Designing a minibinder for [Ribosomal protein bS18]-alanine N-acetyltransferase

The target was [Ribosomal protein bS18]-alanine N-acetyltransferase from Actinomycetes.

Target sequence: MILRPLREEDLDRVMELEHELFGRGAWSRAVYRTELGQPGRYYVAAESDGVVVGYAGIALAQDSEVMTVGVASGYRGRGTGAALLADLIERARVARARHVFLEVRAGNTGAQRLYERAGFAPIGTRPRYYGDEDAVVMRLTLRTGQGDLTAAP

Starting binder: SRRDRDGRDGDAANRFNVKPSEELFEYLKENARLFEEKRRLEELERRGEGPPGAAARIRELARMIAALQAEEERQQAAKYAEIQR

Structure prediction before any mutation:
């Protein structure tokens, strides 16, 4: 398995995974095409044997935000998601982010445990962020205001 | 629900099922809609097939995109400040 930048040529495959993983919450090809062309966005693909099996994206800022993480059902439990998440976090460190945030459905306790293992902590909730469900907001701190030597490029 | 099913099925089915809030998703959709219109007009202009006023519309779309993105940046900055209190 290798990680590489997500490209527009991957979008046929990404759309298959989007529909499999997110149903009505799936992003469109247009959203992905636009996101791939935006400054301050970083999208990564996980490739196994020439096939994209996962993807993730982050909006880079002082307070960065994980935009999406998706892993094909046949590749769960293989560390693909953890590798994707670690890549986003490292990109945020290189960009000198102070924090990384994400929002996750309150009922998705599996994802929450994964993010806690990566160092995210729950910091609050947002009612009805998903329309039908609350979000748990989680934060990872990379810098504490004076530069953390472990977070330096 | 069974512990094994909740722990395993939830992890397997939703392990990396992350998408943004509805508000951010609406921003992403509108941002993409504006960019796609701008891209289509720019392509027509390159081919000499643009309708009258296409260049002015392209500039208008660029301004609309910038305004939309600036508002989203302000909302995201305020969002996390509220939570930290």
């Amino acid at each position: 398995m290798i990680l590489r930048p997500l490209r527009e040529e991957d979008l046929d495959r990404v759309m298959e995974l989007e529909h499999e993983l997110f149903g009505r919450g799936a992003w469109s090809r247009a959203v992905y095409r636009t996101e791939l062309g935006q400054p301050g966005r970083y999208y990564v693909a996980a490739e196994s044997d020439g096939v994209v099996v996962g993807y993730a994206g982050i909006a880079l800022a002082q307070d960065s935000e994980v935009m999406t993480v998706g892993v094909a059902s046949g590749y769960r439990g293989r560390g693909t998601g953890a590798a994707l998440l670690a890549d986003l976090i490292e990109r945020a460190r290189v960009a000198r982010a102070r924090h990384v945030f994400l929002e996750v459905r309150a009922g998705n306790t599996g994802a929450q445990r994964l993010y806690e293992r990566a160092g995210f902590a729950p910091i609050g909730t947002r009612p009805r962020y998903y329309g039908d469900e609350d979000a748990v907001v989680m934060r990872l701190t990379l810098r504490t205001g004076q530069g953390d030597l472990t977070a330096a490029p | 629900s069974r512990r094994d099913r909740d722990g395993r099925d939830g992890d397997a089915a939703n392990r990396f099922n992350v998408k943004p809030s509805e508000e951010l998703f609406e921003y992403l959709k509108e941002n993409a809609r504006l960019f796609e219109e701008k891209r289509r007009l720019e392509e027509l202009e390159r081919r000499g097939e643009g309708p009258p006023g296409a260049a002015a519309r392209i500039r208008e779309l660029a301004r609309m995109i910038a305004a939309l993105q600036a508002e989203e940046e302000r909302q995201q900055a305020a969002k996390y400040a509220e939570i930290q209190r």

All structures and binding outcomes described here were predicted by computer, not measured.

1. V18L lengthened a binder loop residue that touched target T68, V69 and Y115 and made a backbone hydrogen bond to T68. Predicted affinity improved, and this variant became the running best. The leucine kept that bond, paired its backbone with target V69 and rested against L102 and Y115. Its extra carbon probably filled this hydrophobic pocket better.

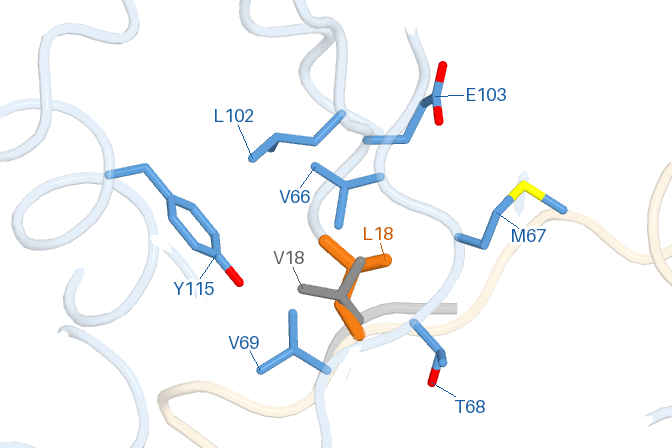
V18L near target T68, V69, L102 and Y115, with the old side chain gray, the new one orange and target residues blue. Each close-up shows one of several predicted models, with close polar atoms joined by dashes; a bond that most other predictions lack is treated as absent in the text.

2. L24V, F35S and E72H changed the binder's helices. L24 had touched target M67, F35 had touched target T34 and Q38, and E72 had no lasting contact. The prediction classed the mutant as strongly affinity-enhancing, and all three edits joined the running best. The valine only grazed target E65 and M67, the serine still met T34, and the histidine stayed free. Binder E23 gained a salt bridge to target R126. Smaller side chains may have let the first helix settle better, but no single edit could be credited.

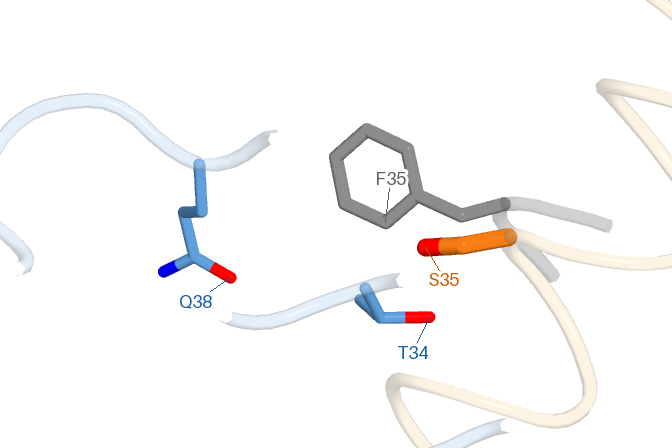
F35S beside target T34 and Q38.

3. G50A added a methyl group at a binder loop position with no stable target contact. With it introduced, the predicted verdict for binding was essentially no change, so the running best stood. The alanine found no partner either.

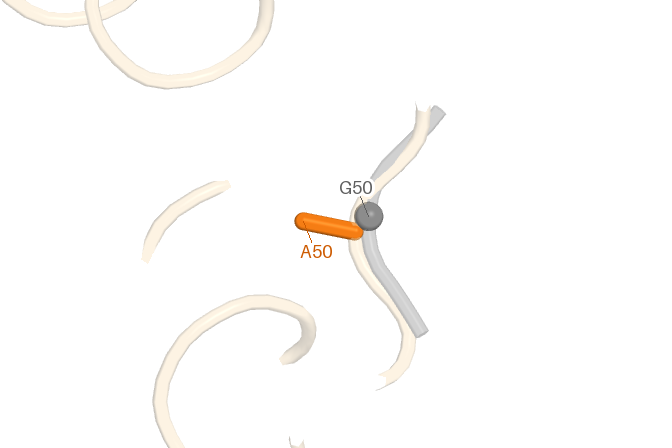
G50A, with no target residue close enough to draw.

4. A13D put an acid in the binder's loop where alanine had brushed target R76. Predicted affinity was roughly maintained, and the edit was set aside. The aspartate only skimmed target G77 and L114, probably too lightly to matter.

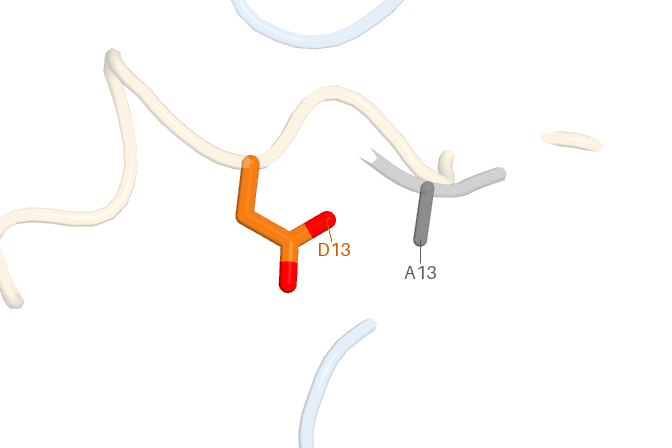
A13D, with the old binder laid onto the new pose and no target residue close enough to draw.

5. N17W, S21M and A32Y enlarged three binder residues. N17 had touched target L21 and F22 and hydrogen-bonded to the V71 backbone. Binder S21 had hydrogen-bonded to target Y129, and binder A32 had sat against target A30 and V31. The mutant was predicted to be strongly affinity-reducing and was dropped. No reliable pose emerged, so crowding was a plausible cause that contacts could not confirm.

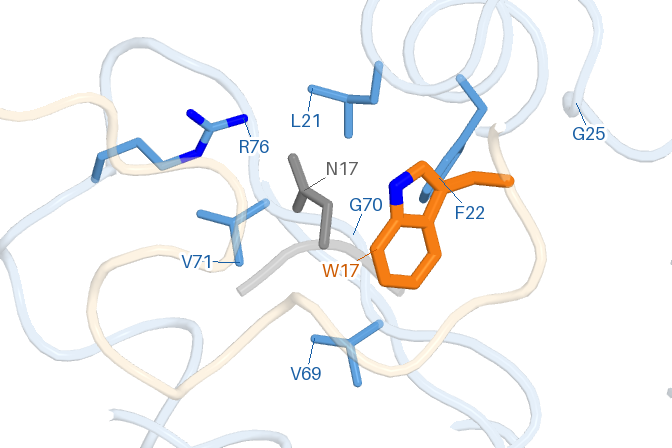
N17W laid onto the earlier design's pose, near target L21, F22, V71 and R76.

6. A12Q replaced a binder loop alanine that lacked a steady partner. The computed verdict for binding was little change, and the running best stayed. The glutamine just reached target R76, apparently adding little.

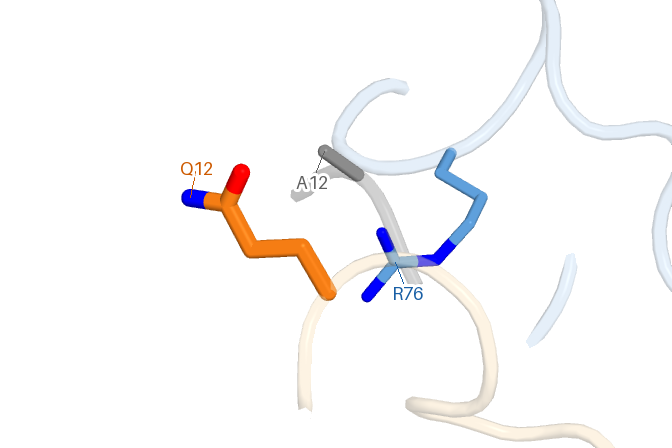
A12Q beside target R76.

7. R3L, F16Y and K19I came together. Binder R3 had no lasting contact, while F16 lay against target G81, A82, L85, L114 and Y115, with a backbone hydrogen bond to Y115. Binder K19 formed a salt bridge with target E18, lay along F22 and W27, and hydrogen-bonded to Y32 and T68. Predicted affinity worsened sharply, and the edits were discarded. The leucine stayed free, the tyrosine shifted toward target V71, R76 and G77, and the isoleucine lost the lysine's polar partners. Either of the last two changes could have been costly.

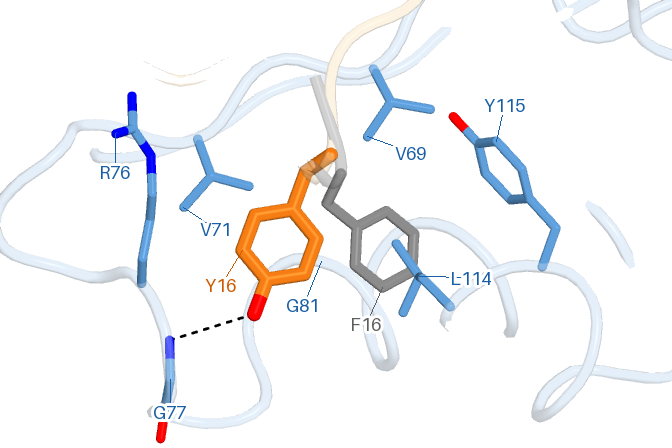
F16Y among target V71, R76, G77, G81, L114 and Y115.

8. A13R put a positive charge where the binder's alanine had grazed target R76. The mutant was classed as about affinity-neutral in the prediction and was not kept. A backbone hydrogen bond to target R76 appeared, but with either charge tolerated, this position seemed peripheral.

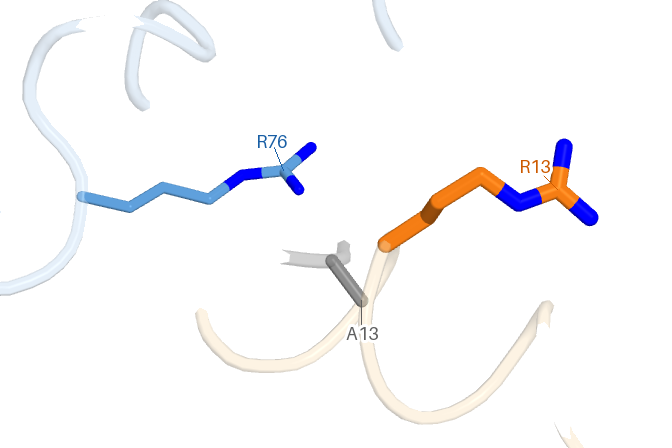
A13R beside target R76.

9. K19Y replaced only the binder lysine that engaged target E18, F22, W27, Y32 and T68. With it introduced, the predicted verdict for binding was severe impairment, so lysine stayed. The tyrosine touched target F22 and Y130 but lost the salt bridge and hydrogen bonds, and binder F16 lost hold of target A82 and Y115. A neutral ring apparently could not stand in for a flexible chain with a charged tip.

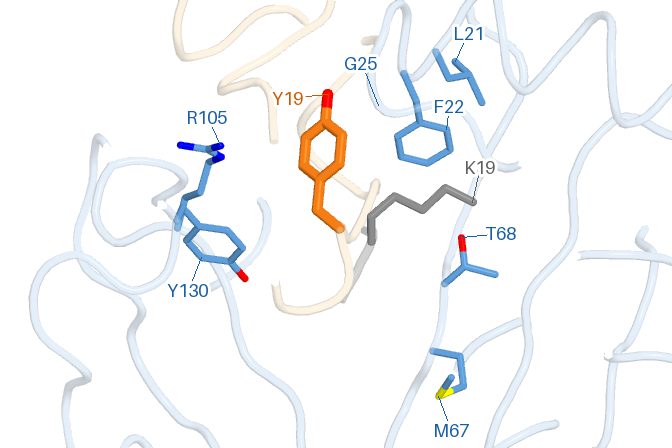
K19Y near target F22, T68 and Y130.

10. K19F put a purely hydrophobic ring in place of the same lysine, the partner of target E18. Predicted affinity fell steeply, and the edit was rejected. The phenylalanine met target F22 and G25, while binder L18 lost its backbone hydrogen bond to target T68. Nonpolar contact seemed a poor trade for the lysine's polar network.

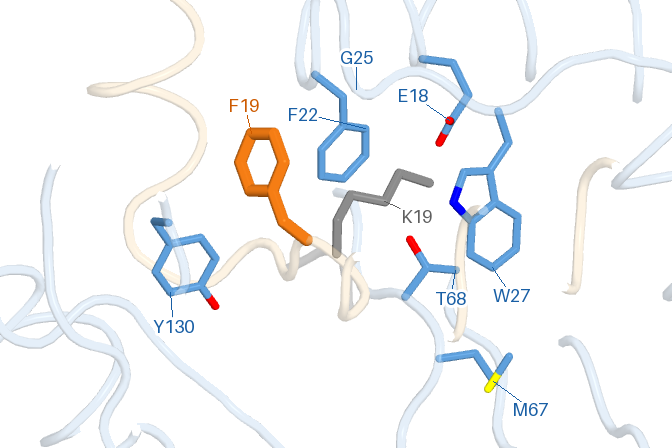
K19F among target E18, F22, G25, W27 and T68.

11. E22K reversed the charge of a residue in the binder's first helix that had brushed target Y129. The computed classification was roughly affinity-neutral, leaving the running best unchanged. The lysine made no lasting contact, suggesting that charge mattered little there.

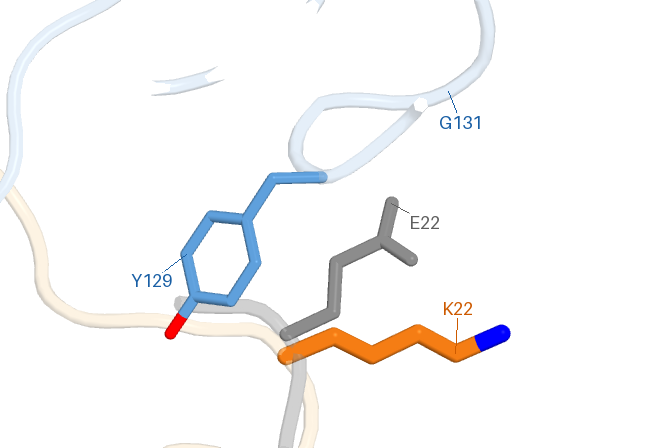
E22K near target Y129 and G131.

12. R3T, F16L and Y80R changed the binder's unengaged R3, its pocket-filling F16, and Y80, which hydrogen-bonded to target E65 and touched F101 from the second helix. The predicted verdict for binding was impairment, and none was kept. The pose shifted, and the threonine stayed free. The leucine kept the backbone bond to target Y115 but nestled only against L114, while the arginine retained F101 without the E65 bond. An underfilled pocket was one possible cause, though Y80R may have contributed.

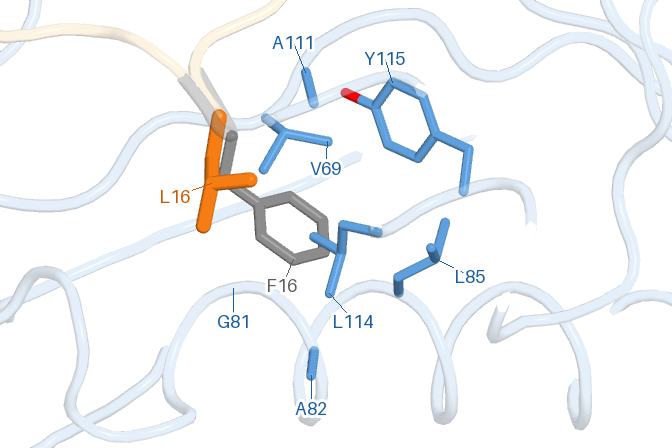
F16L among target G81, A82, L85, L114 and Y115.

13. N17D added a charge to the binder residue that touched target L21 and F22 and bonded to the V71 backbone. Predicted affinity held about level, and asparagine stayed. The aspartate kept those contacts and added a salt bridge to target R76. The cost of stripping water from the charges may have offset that gain.

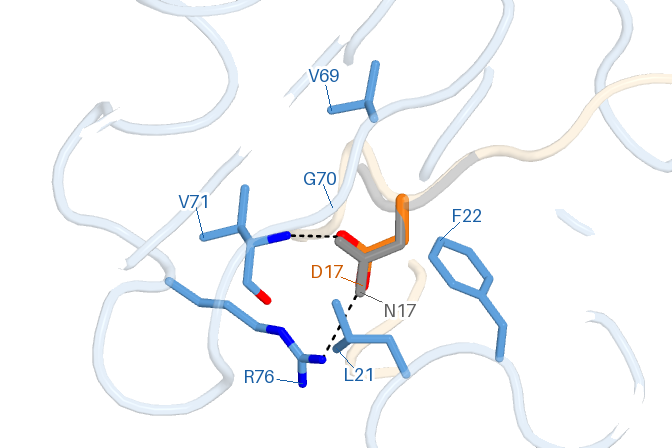
N17D near target L21, F22, V71 and R76.

14. N17F, K19R and Y80W altered the binder's polar links to target V71, E18 and E65, respectively. The mutant was predicted to be about affinity-neutral and was not adopted. The phenylalanine touched target F22 and R76, and the tryptophan spread across D63, E65, F101, E103 and V137. The arginine preserved the contacts with target E18, F22, W27 and T68. Its positive charge probably explained why it was tolerated where aromatic rings were not.

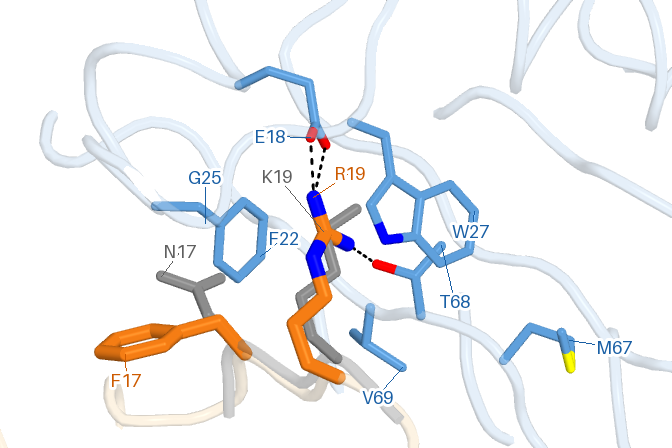
K19R and N17F near target E18, F22, W27 and T68.

15. F16S, N17Y and Y80F changed binder residues that had engaged the target's L114 pocket, V71 backbone and E65, respectively. With these introduced, the modelled verdict was weaker binding, and the running best stood. The serine made only glancing contacts, the tyrosine touched target F22, and the new phenylalanine met D63, E65 and F101. Since binder positions 17 and 80 had accepted other rings in trial 14, emptying the pocket was the likeliest cause, though it was not tested alone.

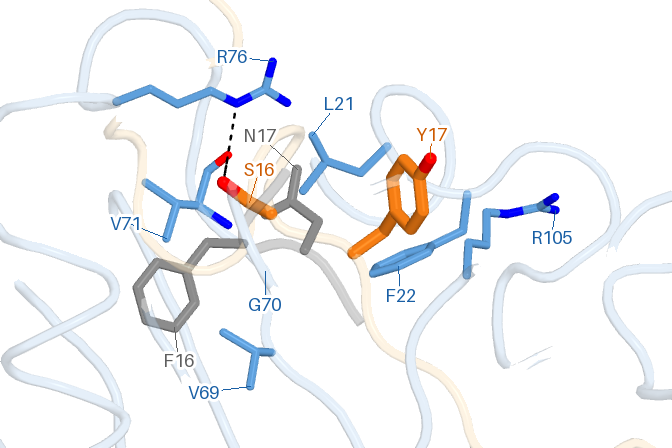
F16S and N17Y near target L21, F22, V69, V71 and R76.

16. R8D, L18T and P20Y all fell in the binder's loop. R8 had no stable partner, L18 sat against target V66, V69, L102 and Y115, and binder P20 rested on target W27. Predicted affinity worsened greatly, and the edits were dropped. In a shifted pose, the aspartate stayed free, the threonine touched target Y130 and the tyrosine hydrogen-bonded to R126. Binder F16 lost much of its pocket too, suggesting that L18T, P20Y or both had unseated the loop.

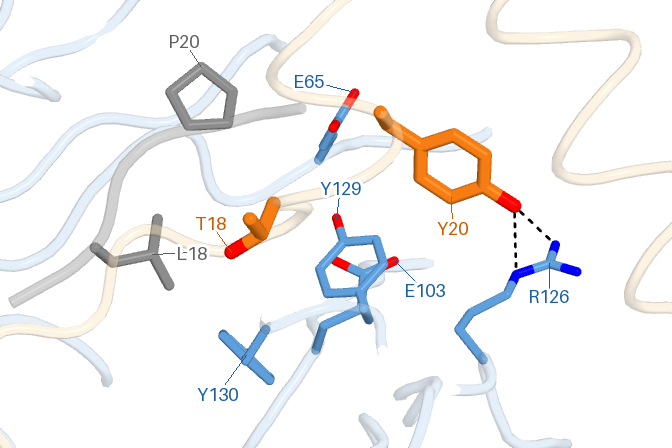
L18T and P20Y near target R126, Y129 and Y130, with the old binder laid onto the new pose.

17. L18G, K19R and E23D changed the binder's pocket leucine, the lysine paired with target E18, and the glutamate bonded to target R126 and Y129. The prediction classed the mutant as affinity-reducing, and it was not kept. The glycine held backbone bonds to target T68 and V69, and the arginine still paired with E18, but the aspartate only grazed Y129. Losing the leucine side chain, the bridge to target R126 or both probably did the damage.

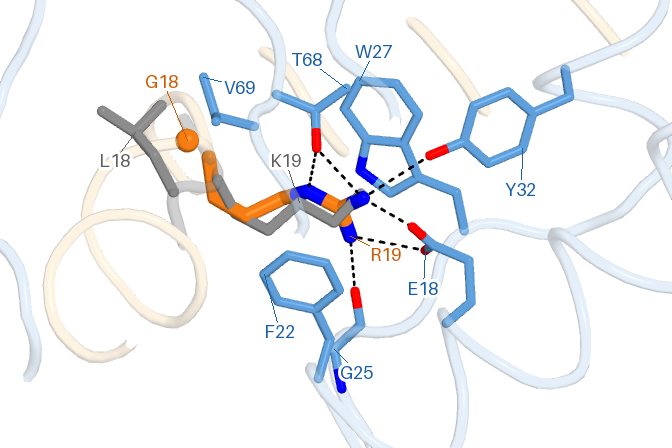
K19R and L18G near target E18, F22, W27, T68 and V69.

The best design overall came from trial 2. It carried V18L, L24V, F35S and E72H and was predicted to bind far better than the start, with a confidently modelled interface.

Final binder: SRRDRDGRDGDAANRFNLKPSEEVFEYLKENARLSEEKRRLEELERRGEGPPGAAARIRELARMIAALQAEHERQQAAKYAEIQR

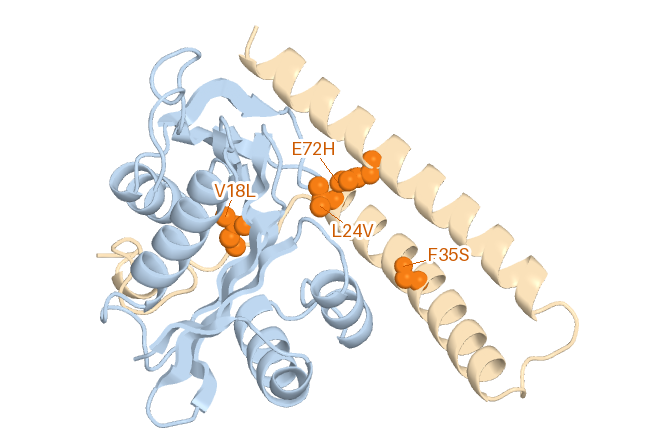
The final complex, with the target pale blue, the binder pale orange and side chains that differ from the start as orange spheres.

The predictions favored a binder anchored by loop positions 16 to 20. Phenylalanine at 16 suited the pocket around target L85, L114 and Y115, although its replacements were only tried alongside other edits. Position 18 did best with leucine, reaching target L102 while its backbone bonded to T68 and V69. Position 19 called for a long, positive side chain facing target E18, either lysine or apparently arginine.

Around that anchor, binder P20, F25 and L28 covered target W27, binder E23 paired with target R126, and an aromatic at binder position 80 lay against target F101. Smaller residues at binder positions 24 and 35 were favored as part of a combined change. The predictions argued against uncharged residues at 19 and, less directly, against shrinking 16 or 18 or enlarging 17, 21 and 32 together. Edits at the binder's loosely engaged positions 12, 13, 22 and 50 made little predicted difference.